A phenylalanine juts from a loop at this site on the target, a peptidase S24/S26A/S26B/S26C domain-containing protein from Eubacteriales. The starting 63-residue minibinder has two helices and a tail, and its second helix lies across that ring. All structures and binding outcomes here are computed, not measured.

Target: MPETFSLAEYADIIREVLDSGGEFTLFPRGTSMLPLIVEGRDSVTLEKRPPKTGDIAFYQRADGSFVLHRAIAFNGDTYTMCGDNQTAPEQGIEPRQVIASVKYVTRRGKRTDGSLGYKIYLLLWRSFFVRRVYFRLRRLFHGS

Starting binder: SKEDARKYKKELRAARREKRRQLAAIAANPTADSKAQIKAVNEQVVADLAALNKKYGVPDVVI

Every change is to the binder, and each variant is compared with the parent sequence, the best design so far.

What happens with lysine in place of Ala5, which touches target Ile13, and glutamine in place of Glu43, which touches target Arg108 and Gly109?

Prediction: This variant is expected to be a weaker binder. Lys5 forms a salt bridge with target Glu3, but Gln43 finds no steady partner and the binder shifts, apparently losing more elsewhere than it gains.

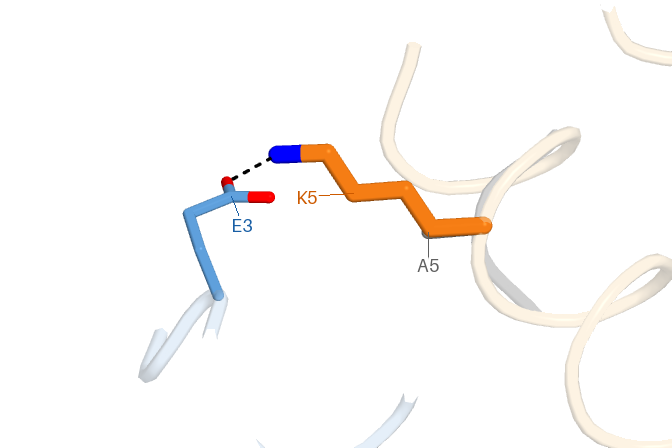
Lysine in place of Ala5 near target Glu3, with the old binder overlaid on the new pose (old side chain gray, new orange, target blue). These views use one predicted model apiece and draw its polar contacts as dashes; only those that persist from model to model count as bonds in the text.

What about glutamine in place of Lys39, aspartate in place of Glu43 and valine in place of Leu49? Lys39 and Glu43 contact the target's Arg108 loop, while Leu49 rests on target Thr25 and Phe27.

Prediction: Predicted affinity decreases. Gln39 and Asp43 only graze the loop, and Val49 loses Thr25, suggesting that the shorter side chains lack reach.

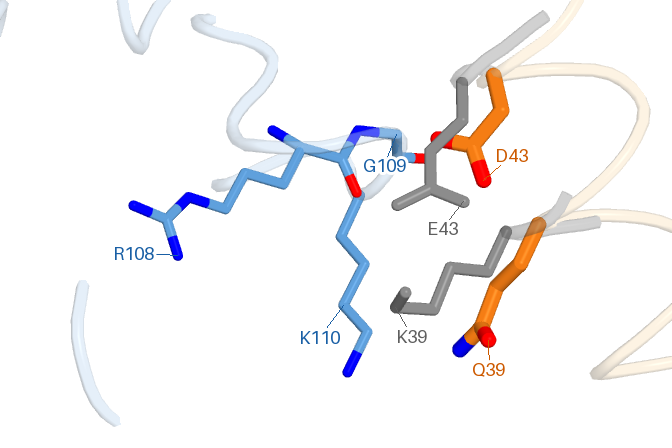
Glutamine in place of Lys39 and aspartate in place of Glu43, beside target Arg108, Gly109 and Lys110.

How does the binder fare with arginine in place of Asn42, glutamine in place of Tyr56 and methionine in place of Gly57? Asn42 hydrogen-bonds to target Gly109, the other two bond through their backbones to target Thr4, and Tyr56 also touches target Phe5.

Prediction: A much weaker binder is expected. No reliable pose emerges, so contacts cannot explain the result.

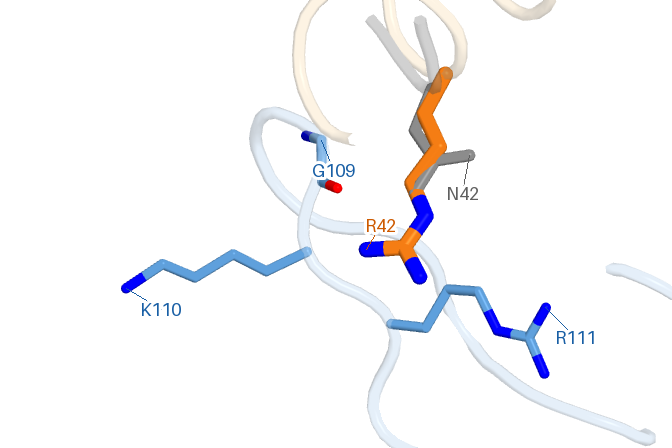
Arginine in place of Asn42, overlaid on the parent's pose near target Gly109, Lys110 and Arg111.

What follows from leucine in place of Asp4, which touches target Thr4 and Phe5, and glutamate in place of Asp60, which pairs with target Arg29?

Prediction: Predicted affinity increases, and this becomes the parent sequence. Glu60 keeps the salt bridge and Leu4 only brushes Phe5, so the contacts offer little explanation.

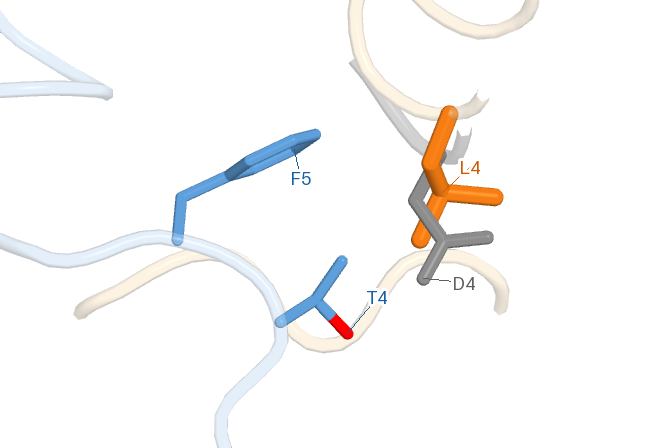
Leucine in place of Asp4, beside target Thr4 and Phe5.

What if the second helix has phenylalanine in place of Asn42, aspartate in place of Val46 and arginine in place of Ala50? Asn42 bonds to target Gly109, and the others touch target Phe27.

Prediction: The variant is expected to be a stronger binder, and all three changes carry forward. Phe42 lies against target Tyr104, Thr106, Gly109 and Arg111. Asp46 and Arg50 keep Phe27 covered while hydrogen-bonding to target Ser43 and the Gly40 backbone, respectively. Broader packing and polar bonds around the ring may both contribute.

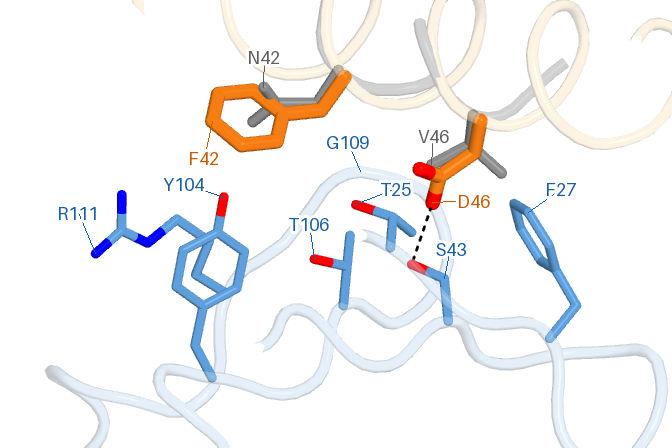
Aspartate in place of Val46 and phenylalanine in place of Asn42, with target Phe27, Ser43, Tyr104, Thr106 and Arg111.

What comes of proline in place of Arg16, glutamine in place of Asp46 and leucine in place of Lys55? Arg16 grazes target Glu23, Asp46 contacts target Phe27 and Ser43, and Lys55 has no steady partner.

Prediction: Predicted affinity decreases sharply. Gln46 keeps Ser43 but leaves Phe27, Leu55 brushes target Pro2, and Pro16 makes no lasting contact. Proline cannot donate a backbone hydrogen bond and may distort the first helix.

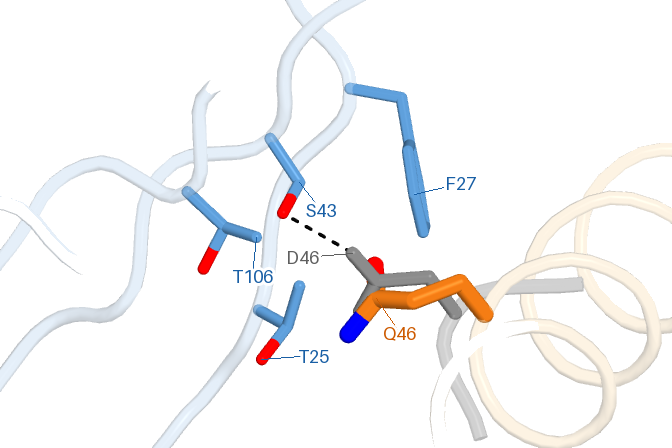
Glutamine in place of Asp46, with target Thr25, Phe27, Ser43 and Thr106.

What is the effect of methionine in place of Glu43, beside target Arg108 and Gly109, and lysine in place of Arg50, which contacts target Phe27 and Gly40?

Prediction: Predicted affinity is about the same, and the parent sequence stays. Met43 touches Arg108, and Lys50 covers Phe27 without bonding to Gly40, suggesting that this bond is dispensable.

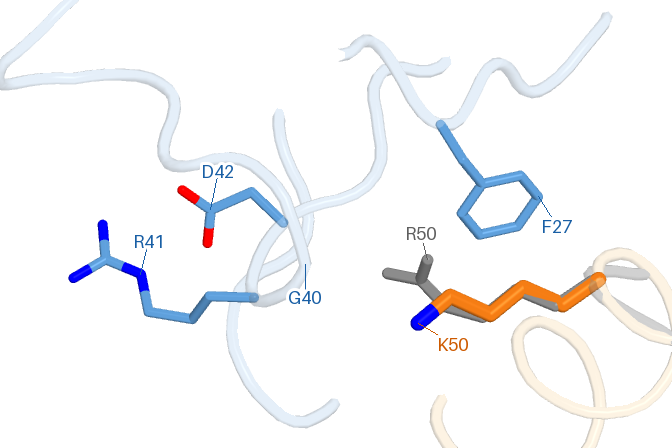
Lysine in place of Arg50, near target Phe27 and Gly40.

What results from tryptophan in place of Ala5, glutamate in place of Val61 and tryptophan in place of Val62? Ala5 touches target Phe5 and Ile13. Val61 bonds backbone to backbone with target Arg29 and touches target Phe66, while Val62 grazes both.

Prediction: This is expected to be a far weaker binder. Both tryptophans find broad contacts, but Glu61 detaches, and binder Ile63 loses its hold on target Arg29, Gly30 and Met33. Added bulk apparently cannot replace the tail's backbone pairing.

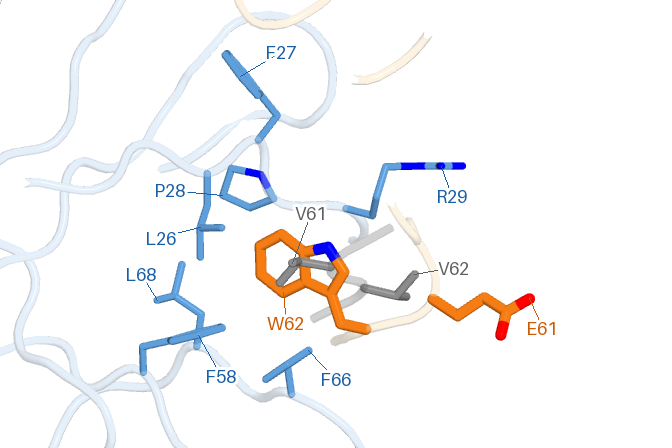
Tryptophan in place of Val62 and glutamate in place of Val61, near target Leu26, Arg29, Phe58 and Phe66.

How about methionine in place of Leu12, methionine in place of Asp46 and leucine in place of Arg50? Leu12 touches target Phe24, while the others cover target Phe27 and bond to target Ser43 and Gly40.

Prediction: Predicted affinity decreases. Both rings remain covered, but the hydrogen bonds disappear. The surroundings of Phe27 may prefer some polarity.

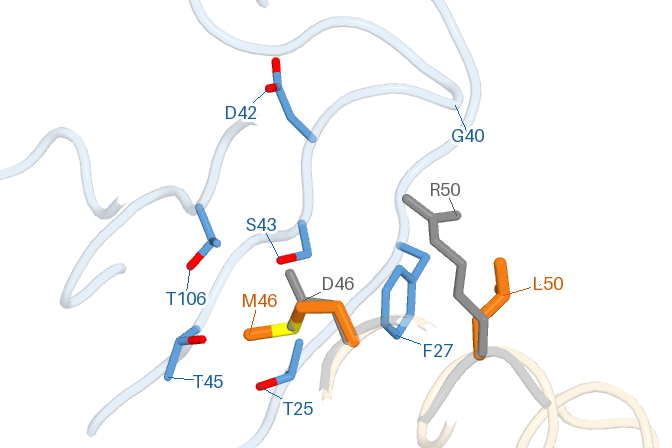
Methionine in place of Asp46 and leucine in place of Arg50, with target Phe27, Gly40 and Ser43.

What if the first helix has glutamine in place of Arg6, isoleucine in place of Lys9 and glutamate in place of Lys19? Arg6 has no steady partner, Lys9 touches target Ile13 and pairs with target Glu16, and Lys19 bonds to target Tyr104.

Prediction: A stronger binder is expected, and it becomes the parent sequence. On the target, Gln6 hydrogen-bonds to Glu16, Ile9 meets Ile13, Glu16 and Val17, and Glu19 forms a salt bridge with Arg111. Binder Arg13 and Arg16 gain bonds to target Ser20 and Thr25. Better hydrophobic and charge matching probably help together.

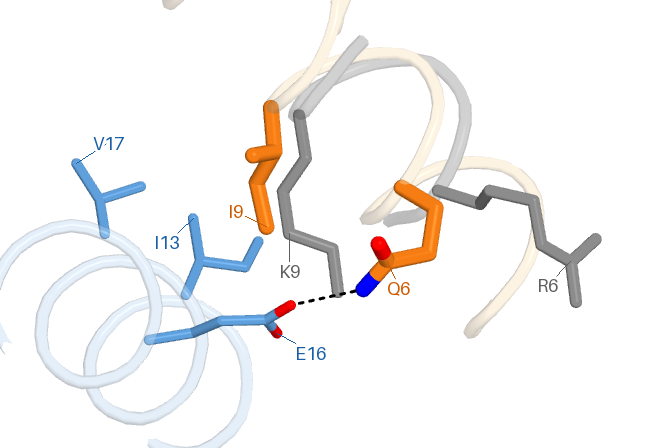
Isoleucine in place of Lys9 and glutamine in place of Arg6, with target Ile13, Glu16 and Val17.

What happens with glutamine in place of Glu19, phenylalanine in place of Lys39 and glutamate in place of Asp46? The old residues contact target Arg111, target Gly109, and target Phe27, Ser43 and Thr106, respectively.

Prediction: Predicted affinity decreases. Phe39 adds target Lys110, and Glu46 keeps Phe27 and Ser43 but loses Thr106. Neutral Gln19 gives up the salt bridge, a plausible cost.

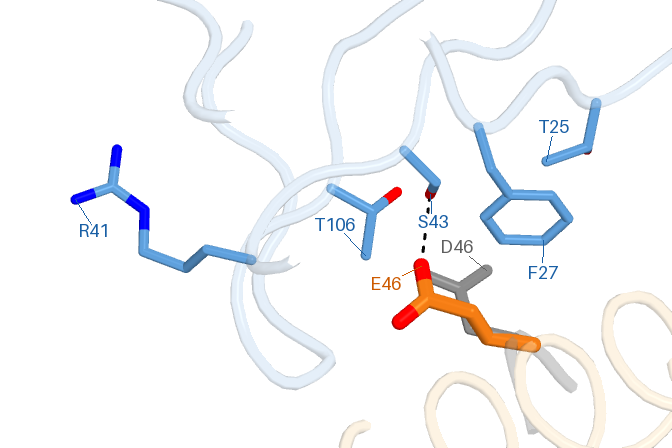
Glutamate in place of Asp46, with target Phe27, Ser43 and Thr106.

What about threonine in place of Leu4, now against target Thr4 and Phe5, and leucine in place of Val58, against target Phe5 and Tyr10?

Prediction: The variant is expected to be a weaker binder. The new threonine bonds to target Glu3 and Leu58 keeps both rings, but binder Tyr56 and Gly57 lose their backbone bonds to target Thr4, which may explain the decline.

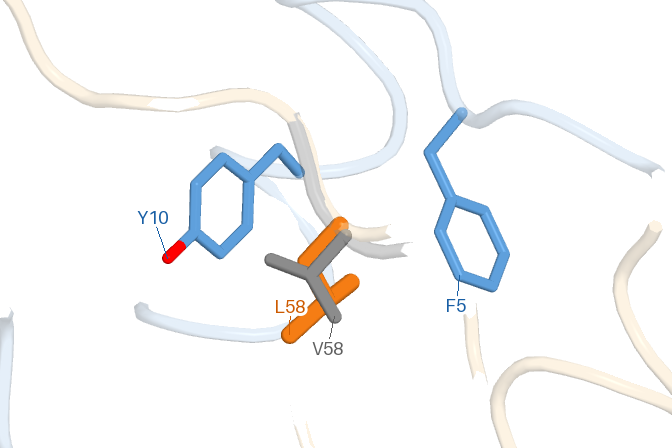
Leucine in place of Val58, beside target Phe5 and Tyr10.

How does the binder respond to methionine in place of Val58 and lysine in place of Pro59? Both tail residues touch target Phe5 and Tyr10, and Pro59 also meets target Glu3 and Leu7.

Prediction: Predicted affinity is essentially unchanged, so neither change is kept. Met58 holds both rings, while Lys59 loses Phe5 but adds a backbone bond to Tyr10, perhaps an even trade.

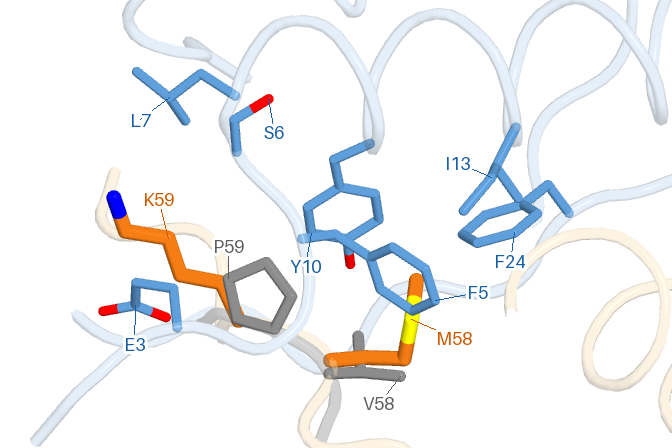
Lysine in place of Pro59 and methionine in place of Val58, near target Phe5, Leu7 and Tyr10.

What follows from aspartate in place of Glu43, valine in place of Arg50 and glycine in place of Val58? These positions contact target Gly109, target Phe27 and Gly40, and target Phe5 and Tyr10, respectively.

Prediction: A weaker binder is expected. Asp43 bonds to Gly109, but Val50 retains only Phe27, and Gly58 scarcely reaches its rings. Lost side-chain packing is a likely contributor.

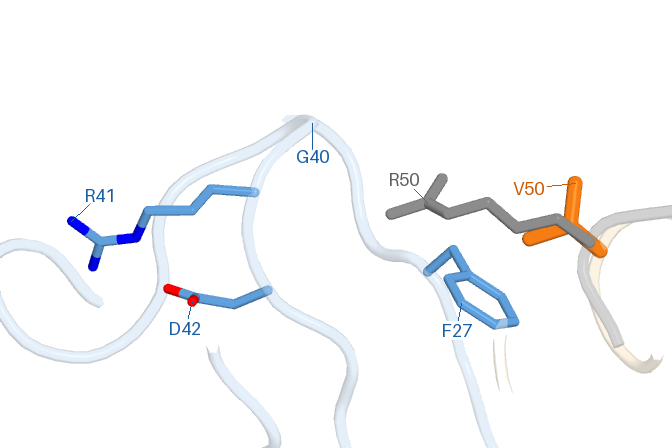
Valine in place of Arg50, near target Phe27 and Gly40.

What comes of phenylalanine in place of Ala5, tyrosine in place of Val45 and tryptophan in place of Asp46? Ala5 touches target Ile13, Val45 grazes target Arg111, and Asp46 contacts target Phe27, Ser43 and Thr106.

Prediction: Predicted affinity decreases greatly. The new phenylalanine adds target Asp12, Trp46 keeps its partners and adds target Gly109, and Tyr45 finds none. Binder Gln6 and Arg16 lose their hydrogen bonds, suggesting that the rings displace the first helix.

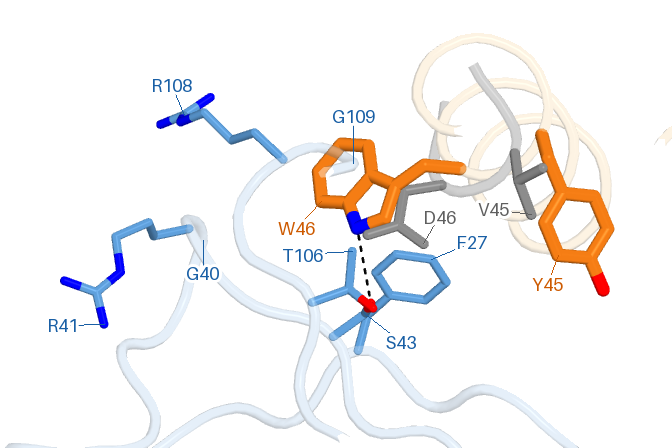
Tryptophan in place of Asp46 and tyrosine in place of Val45, near target Phe27, Ser43 and Thr106.

What results from isoleucine in place of Arg16, histidine in place of Leu49 and methionine in place of Asn53? Arg16 bonds to target Thr25, Leu49 rests on target Thr25 and Phe27, and Asn53 grazes target Tyr10 and Phe27.

Prediction: This variant is expected to be a much weaker binder. His49 adds target Phe24 and Met53 settles on Phe27, but Ile16 loses contact. The missing bond and a polar ring at position 49 may both be costly.

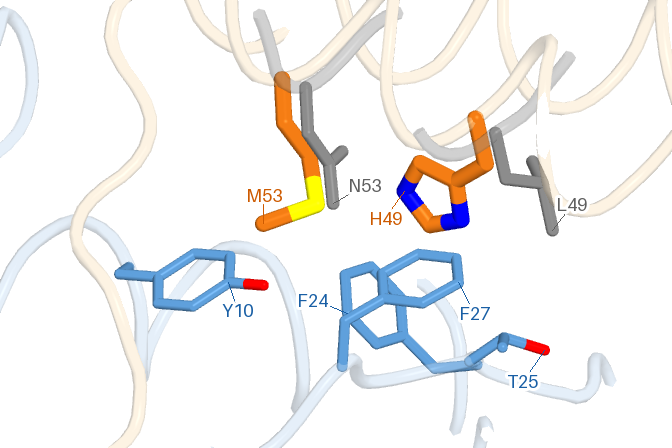
Histidine in place of Leu49 and methionine in place of Asn53, with target Tyr10, Phe24, Thr25 and Phe27.

The best design carries Leu4, Gln6, Ile9, Glu19, Phe42, Asp46, Arg50 and Glu60. It has a confidently modelled interface and is expected to be a much stronger binder than the starting design.

Final binder: SKELAQKYIKELRAARREERRQLAAIAANPTADSKAQIKAVFEQVDADLRALNKKYGVPEVVI

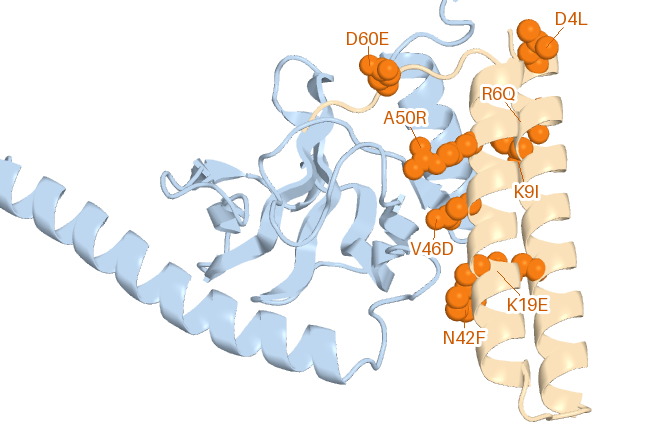
The final complex, with the target pale blue, the binder pale orange and side chains that differ from the start as orange spheres.

Since changes come in groups, individual preferences remain inferences. Around target Phe27, the predictions favor a short acid at binder position 46, leucine at 49 and a long basic side chain at 50, with an aromatic ring at 42 against target Gly109 and Arg111. On the first helix, they favor small Ala5 and hydrophobic Ile9 beside target Ile13, Gln6 and Arg16 for hydrogen bonds, and an acid at 19 facing target Arg111.

In the tail, the predictions favor a hydrophobic residue at 58 over target Phe5 and Tyr10, an acid at 60 for target Arg29, and nonpolar Val61 and Ile63 pairing with that arginine's backbone. They disfavor larger residues at 5 and 46, proline within the first helix, and changes that break backbone bonds to target Thr4 or Arg29, even when those changes add contacts elsewhere.